Scientist: The target is the phage gp6-like head-tail connector protein from Bacillales.

Target sequence: MDNDAIEKAASYLLPIFKRRMHISHGSEDDNLKELLSSSFVNLSRYGVFDVETNWNARQLIIERTRYAYNDALEYFDDNFASQINMLSVELYIPTPEVIINEEV

Starting minibinder sequence: SDAFWDEAEEVVDELNLTEDQKRRAKHLLRVMRGQGPPSRSKQRRMEKALRSFKKAVKGKNAAEQYELLLKFLAELFKILSQ

A model of the two together, with the target as the first chain:
């Protein structure tokens, strides 16, 4: 996984995560981006996804980062096992490509 | 039993999904089958999950059937990991 993909994902998620955590200042932004990057890399073990379009992956990254931020990361896998299984299956069986239904 | 896995694959084949999606779903079923026979308790829970899946997909569109398939396969993985 290249550093540009990680940086793009963390930059996209940072304002979303800050809103979720009610963080209005920028003093922790570098640390939060590092936590988000770590979560993105960790969840990428299940396959390739786009954080802007894959809702399940996005929510899991946010929740993992919240657990890490609250010093509770050791509980994340067990608490989200069902959602992680869903992501793993989803990434192995991708959604259908666009279907054009117009017939002459 | 062997009947369970054959029936699960038949349900997958009947879904309104792409051939690639069906092939991938059946591959996961075969991987799970290869873990060996489950306990009686696990087998009963798996059979209940299959019955629920079969009922849930009736009358559903492709997107709904896709989501139901993911839930079914994830549930089987969960049962087998316990």
């Amino acid at each position: 996984m290249d550093n540009d993909a990680i940086e793009k994902a963390a930059s996209y998620l940072l304002p979303i995560f800050k809103r979720r955590m009610h963080i209005s200042h920028g003093s922790e932004d570098d640390n939060l981006k590092e936590l988000l990057s770590s979560s993105f890399v960790n969840l990428s073990r299940y396959g390739v996804f786009d954080v802007e379009t894959n809702w399940n992956a996005r929510q899991l990254i946010i929740e993992r980062t919240r657990y890490a931020y609250n010093d509770a990361l050791e509980y994340f896998d067990d608490n989200f096992a069902s959602q992680i299984n869903m992501l793993s299956v989803e990434l192995y069986i991708p959604t259908p490509e666009v279907i054009i239904n117009e017939e002459v | 039993s062997d009947a369970f896995w054959d029936e699960a694959e038949e349900v997958v084949d009947e879904l309104n999904l792409t051939e690639d999606q069906k092939r991938r779903a059946k591959h996961l079923l075969r991987v799970m089958r290869g873990q060996g026979p489950p306990s009686r308790s696990k087998q009963r829970r798996m059979e209940k999950a299959l019955r629920s899946f079969k009922k849930a997909v009736k009358g559903k569109n492709a997107a709904e059937q896709y989501e139901l398939l993911l839930k079914f396969l994830a549930e089987l993985f969960k049962i087998l990991s316990q």

Colleague: Every structure and outcome here is a computed prediction, with no binding measurements behind it.

Scientist: Is a mutant with R to L at position 24 and K to A at position 71 predicted to be the better binder?

Colleague: No, predicted far worse. The binder's R24, on helix 2, hydrogen-bonds to the backbone of target Y92 and lies against Y92 and I93. Its K71, on helix 4, touches target M86. The mutant cannot be placed reliably, and either mutation could be responsible. The starting design remains the baseline.

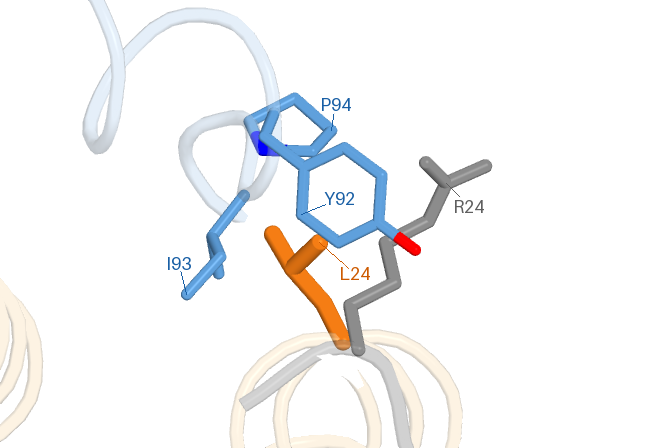
R to L at position 24, overlaid on the starting pose, with the old side chain gray, the new one orange, and target Y92, I93 and P94 blue. Here and below, any dashes link polar atoms that lie close in one sampled model; some don't hold up in repeat predictions, and the text doesn't count them.

Scientist: Would F to M at position 77 bind less well than the baseline?

Colleague: No, it is predicted to bind better, and becomes the baseline. This helix 4 residue trades contact with target V89 for contact with N85. Flexible methionine may fit along the target helix more easily than a rigid ring.

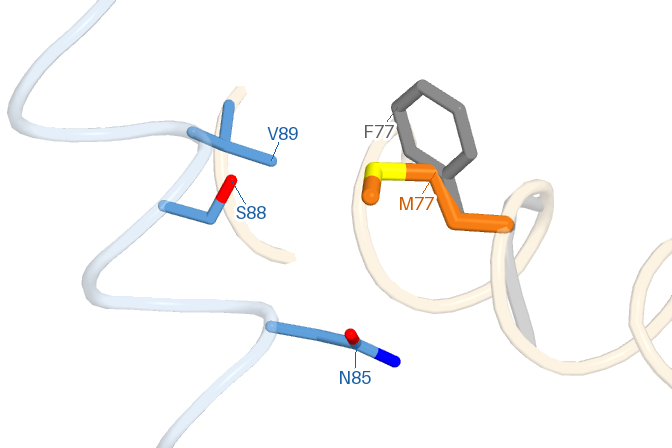
F to M at position 77, beside target N85, S88 and V89.

Scientist: Is R to K at position 24 tolerated without loss of affinity?

Colleague: Yes, predicted affinity is about unchanged, so the baseline keeps arginine. Lysine still rests on target Y92, but gives up the backbone hydrogen bond and the I93 contact. That suggests a long, positively charged side chain matters more than that particular bond.

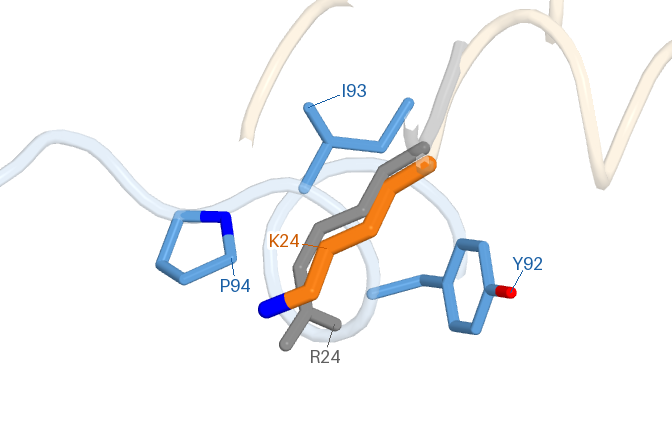
R to K at position 24, beside target Y92, I93 and P94.

Scientist: What's the likely effect of Q to D at position 21 with R to E at position 24?

Colleague: Likely a large loss in binding. The binder's Q21 leans on target I93 and hydrogen-bonds to the P94 backbone. Aspartate is shorter and lacks glutamine's donor group, while glutamate reverses the charge at 24. Both could hurt, but no dependable complex emerges to show how.

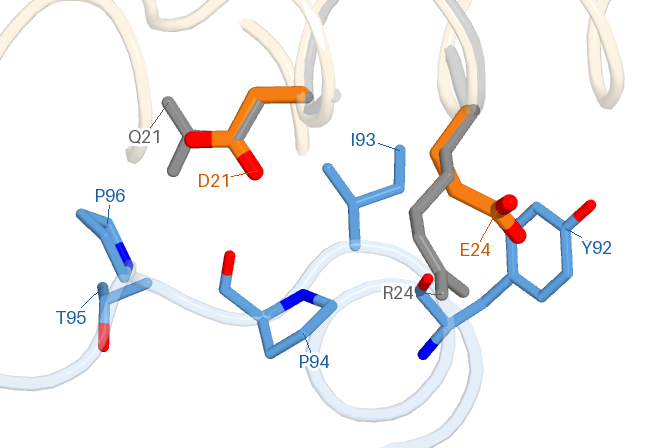
Q to D at position 21 and R to E at position 24, overlaid on the baseline pose near target Y92, I93 and P94.

Scientist: Take R to K at position 24, A to V at 25, Y to R at 66 and A to E at 74. Is the effect on affinity positive, negative, or null?

Colleague: Strongly negative in the prediction, with the binder's placement uncertain. In the baseline, its Y66 hydrogen-bonds to the backbone of target I93 and contacts I93, P94 and T95. Binder A74 sits against target N85 and M86, and binder A25 grazes target I93. Lysine at 24 is tolerated alone, so suspicion falls on the other mutations.

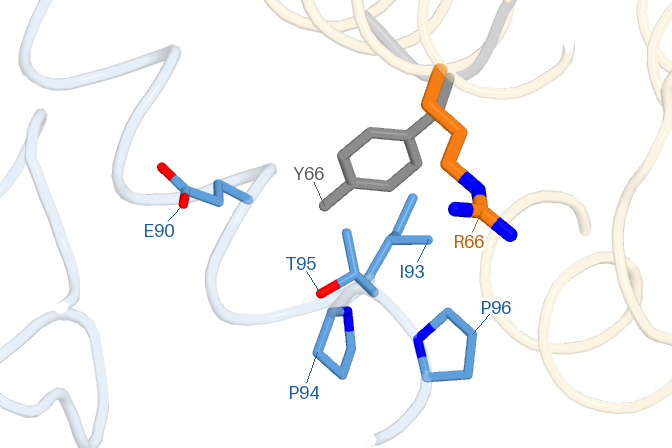
Y to R at position 66, overlaid on the baseline pose near target I93, P94 and T95.

Scientist: What outcome is expected from T to N at position 18, Y to S at 66, A to N at 74 and K to N at 78?

Colleague: Binding is likely much impaired relative to the baseline. The binder's loop residue T18 touches target P96, and its K78 skims target S82 and N85. Serine is probably too short to replace tyrosine, and asparagine may crowd position 74, but there is no trustworthy pose to check.

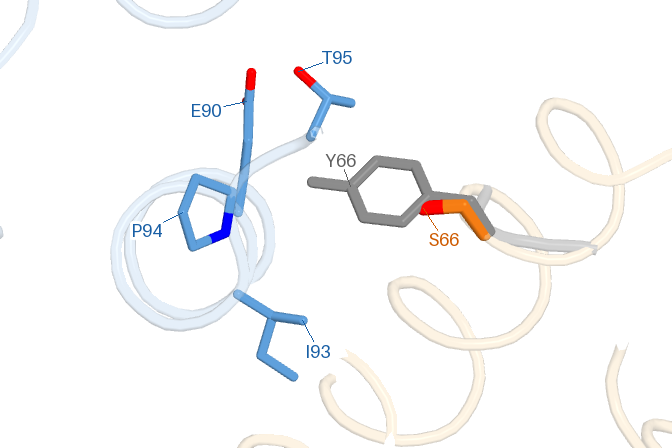
Y to S at position 66, overlaid on the baseline pose near target I93, P94 and T95.

Scientist: Is the binder predicted to be better with T to Y at position 18, A to L at 25, L to W at 28 and A to Y at 74?

Colleague: No, predicted far worse, with no clear docking arrangement. The binder's L28 normally nestles against target Y92 and I93. Every mutation here adds bulk at or near the interface, so crowding is plausible, though none can be singled out.

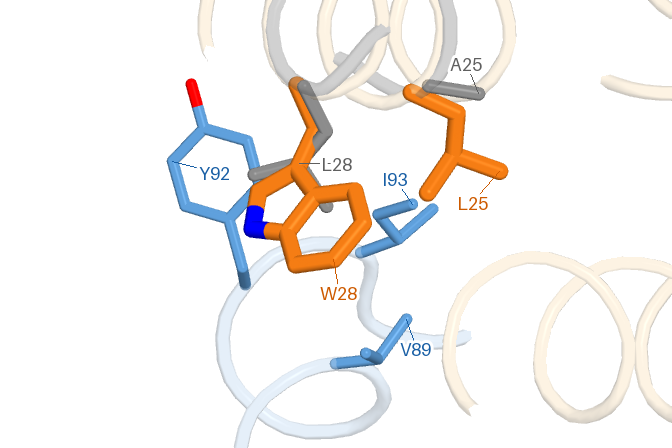
L to W at position 28 and A to L at position 25, overlaid on the baseline pose near target V89, Y92 and I93.

Scientist: Would R to L at position 24, on its own, bind less well than the baseline?

Colleague: Yes, far less well by prediction, and the pose is again unreliable. So this mutation is damaging even with binder K71 intact. Although target Y92 and I93 offer a hydrophobic surface, leucine apparently lacks the reach or charge that arginine and lysine share.

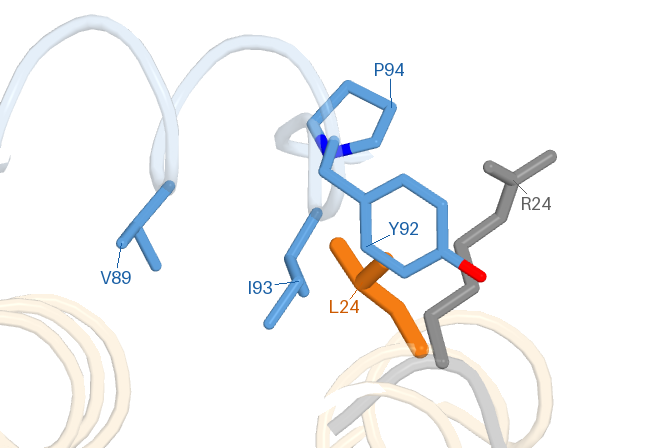
R to L at position 24, overlaid on the baseline pose near target V89, Y92 and I93.

Scientist: Is L to M at position 28 tolerated?

Colleague: No, predicted affinity falls sharply, and the mutant finds no convincing placement. Leucine's branched shape may fit target Y92 and I93 in a way that unbranched methionine cannot, but the contacts don't explain so large a loss.

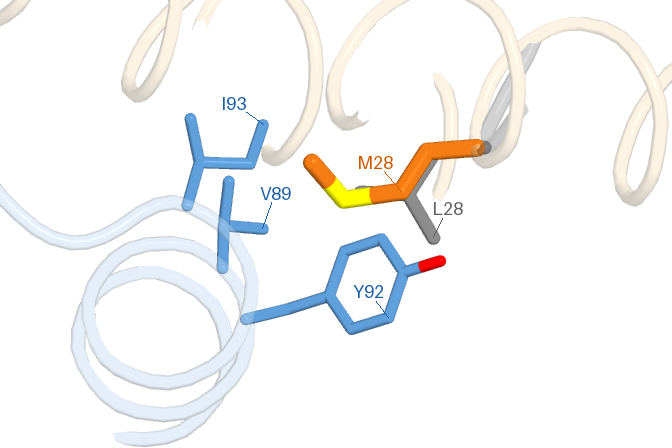
L to M at position 28, overlaid on the baseline pose near target V89, Y92 and I93.

Scientist: What's the likely effect of L to E at position 28, L to I at 73, A to E at 74 and M to Y at 77?

Colleague: Likely a large loss in binding. In the baseline, binder L73 contacts target V89, while the other residues meet target N85, M86, Y92 and I93. Burying glutamates against this largely nonpolar stretch would probably be costly, but the mutant's geometry is too uncertain to confirm it.

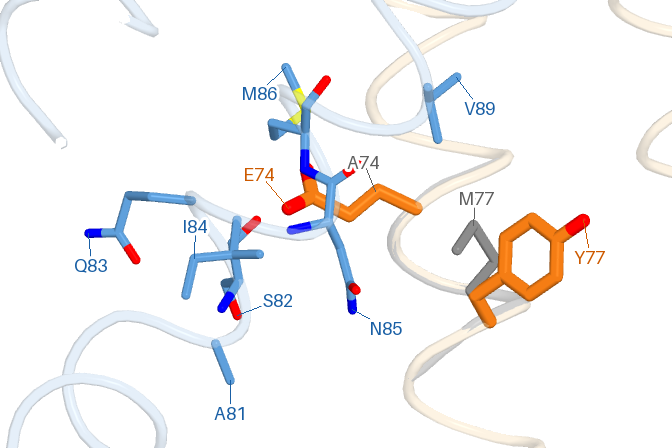
A to E at position 74 and M to Y at position 77, overlaid on the baseline pose near target N85, M86 and V89.

Scientist: Is R to Y at position 24 with K to R at position 71 positive, negative, or null for affinity?

Colleague: Strongly negative, as computed, with no settled pose. Arginine preserves the charge next to target M86, whereas tyrosine puts a neutral ring beside target Y92. Given the leucine result, position 24 is the likelier cause, though this pair doesn't isolate it.

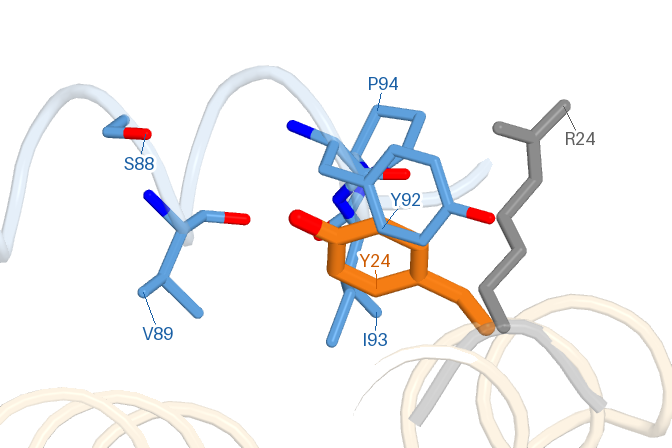
R to Y at position 24, overlaid on the baseline pose near target V89, Y92 and I93.

Scientist: Give me the expected outcome of H to E at position 27 with L to V at position 70.

Colleague: Binding is likely improved, and both mutations join the baseline. Histidine simply rests against target Y92, whereas glutamate keeps that contact and adds a hydrogen bond. Valine still meets target M86 and V89 but no longer E90, and binder Y66 loses touch with target P94. The new bond is an attractive explanation, but the smaller residue at 70 could also contribute.

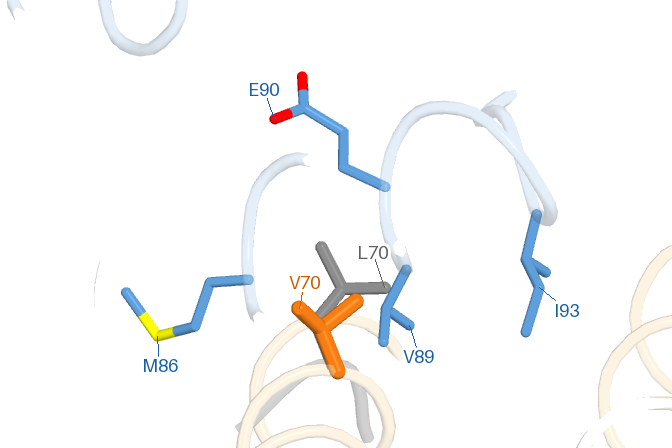
L to V at position 70, beside target M86, V89 and E90.

Scientist: Is Y to F at position 66 predicted to make a better binder?

Colleague: No, predicted far worse. The ring still contacts target I93, but the hydrogen bond to its backbone and the contact with T95 disappear. Since only a hydroxyl is removed, that group appears to anchor the binder to the target loop.

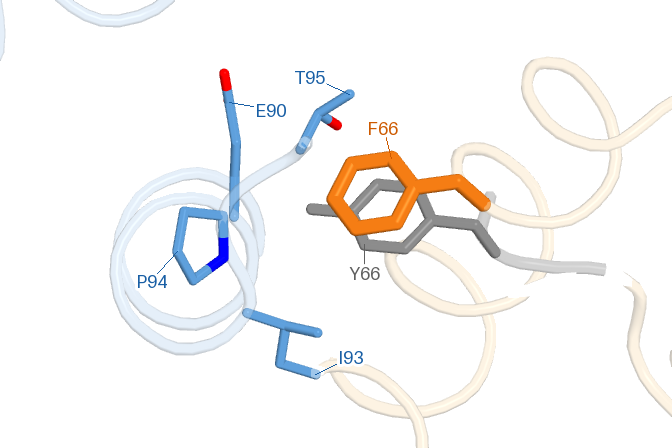
Y to F at position 66, beside target I93, P94 and T95.

Scientist: Would a mutant with A to I at position 25 and E to Q at position 27 bind less well?

Colleague: Yes, it is expected to bind less well. Isoleucine makes fuller contact with target I93, but binder L28 loses target V89 and I93. Glutamine keeps a hydrogen bond to target Y92 without the accompanying packing. The added bulk may displace a more useful neighbour, although losing the charge could matter too.

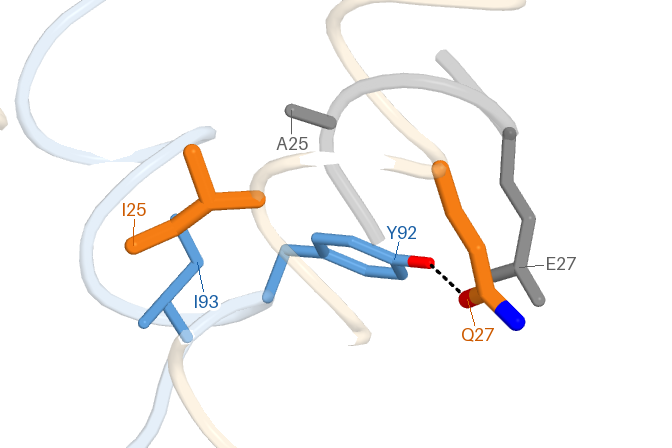
A to I at position 25 and E to Q at position 27, beside target Y92 and I93.

Scientist: Is R to E at position 24 tolerated by itself?

Colleague: No, much of the predicted affinity is lost. Glutamate lies against target Y92, I93 and P94 but makes no bond to the Y92 backbone. Binder E27 also loses its hydrogen bond to target Y92, and binder V70 separates from target M86. Repulsion between glutamates a helical turn apart may unsettle the interface.

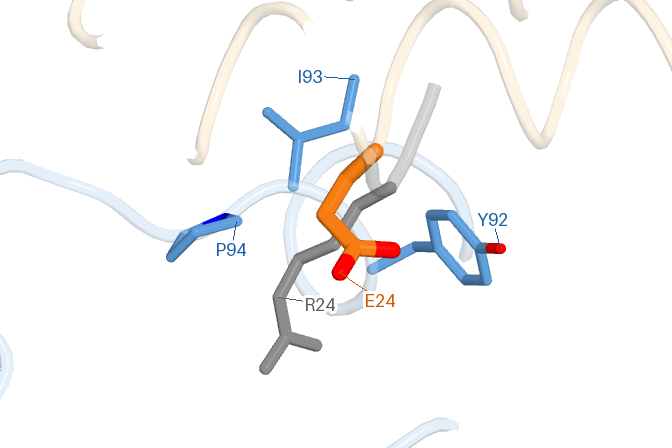
R to E at position 24, beside target Y92, I93 and P94.

Scientist: What's the likely effect of Y to I at position 66?

Colleague: Likely a large loss in binding. Isoleucine retains target T95 but loses both the packing and the hydrogen bond with I93. As with phenylalanine, hydrophobic contact alone seems insufficient here.

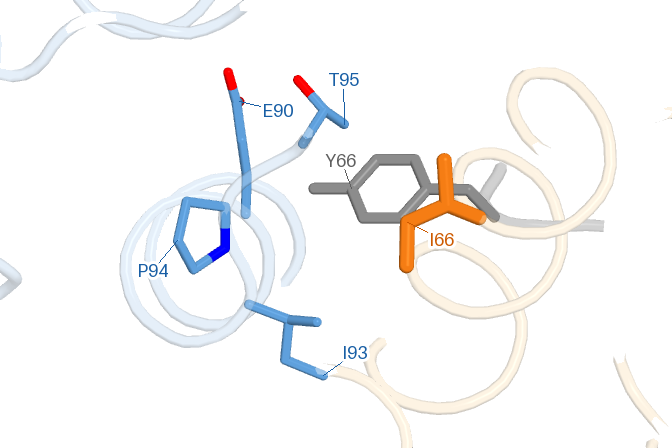
Y to I at position 66, beside target I93, P94 and T95.

Scientist: Consider A to G at position 3, V to A at 11, R to K at 33 and K to L at 78. Positive, negative, or null?

Colleague: Positive for predicted affinity, so all of them enter the baseline. Binder positions 3 and 11 on helix 1, and 33 on helix 2, have no consistent target contact before or after. Position 78 goes from brushing target S82 and N85 to brushing A81 and N85. These contacts don't explain the gain.

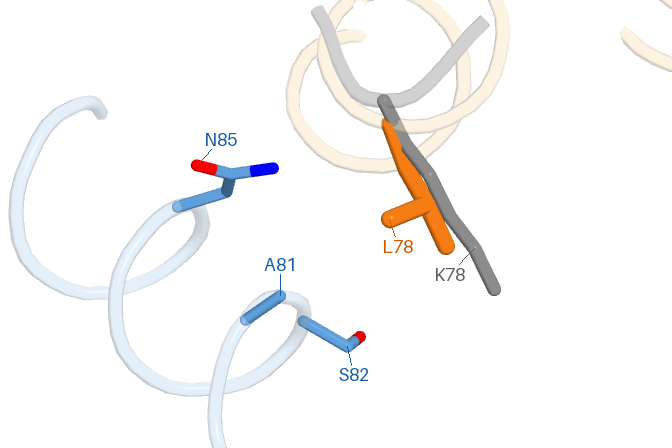
K to L at position 78, beside target A81, S82 and N85.

Scientist: How is E to I at position 27 with A to S at position 74 expected to compare with the baseline?

Colleague: Binding is likely impaired. Isoleucine cannot form the hydrogen bond to target Y92 and hardly reaches it, while serine keeps alanine's contacts with target N85 and M86. That points toward position 27, without excluding a cost from serine.

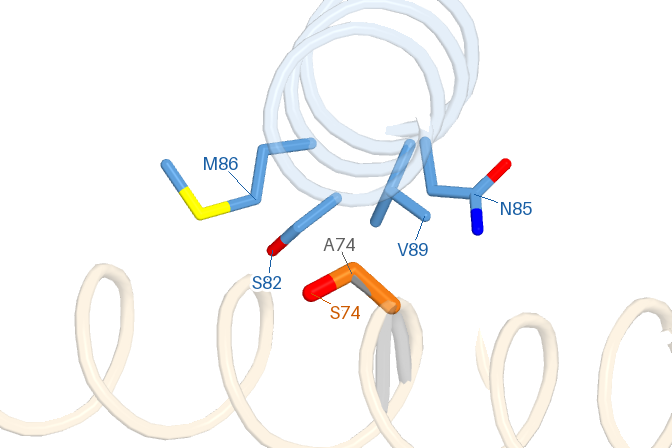
A to S at position 74, beside target N85 and M86.

Scientist: Is a mutant with A to F at position 74 and M to Y at position 77 predicted to be the better binder?

Colleague: No, predicted far worse, with no reliable binding geometry. Both original residues contact target N85, and the alanine also meets M86. Aromatic rings here may prevent the helices from approaching closely.

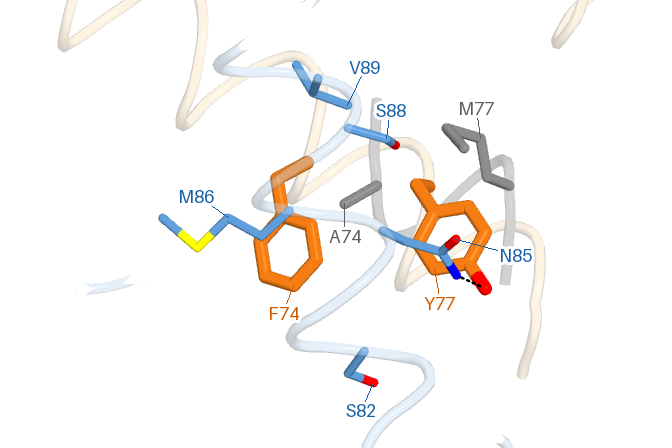
A to F at position 74 and M to Y at position 77, overlaid on the baseline pose near target N85, M86 and V89.

Scientist: Which design ranks best overall?

Colleague: The current baseline, which differs from the start by carrying G3, A11, E27, K33, V70, M77 and L78. It is predicted to bind far better than the starting design, with a confidently modelled interface.

Its sequence: SDGFWDEAEEAVDELNLTEDQKRRAKELLRVMKGQGPPSRSKQRRMEKALRSFKKAVKGKNAAEQYELLVKFLAELMLILSQ

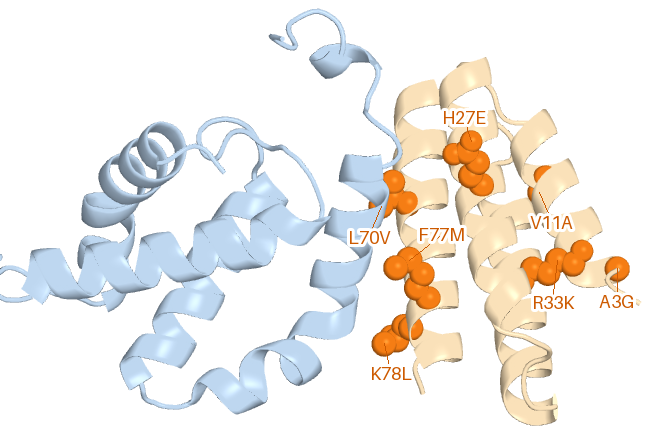
The whole final complex, with the target pale blue, the binder pale orange and side chains that differ from the start as orange spheres.

Scientist: So what does this target want from a binder?

Colleague: The predictions favor hydrophobic packing combined with well-placed polar groups where the target's helix turns into a loop, around Y92 and I93. On the binder, single mutations give the clearest case for tyrosine at 66, bonding to the target backbone, a long positive side chain at 24, and leucine at 28. The best design also hydrogen-bonds from its E27 to target Y92 and from its Q21 to the backbone of target P94, though neither position is changed alone.

Along target N85, M86 and V89, they favor modest nonpolar side chains on the binder: V70, L73, A74 and M77, with methionine preferred over phenylalanine at 77.

They argue against removing the hydroxyl at 66, putting leucine or glutamate at 24, or assuming methionine can replace leucine at 28. Bulky residues at 25, and bulky or acidic ones at 74, also look best avoided, although that evidence comes only from combined mutations.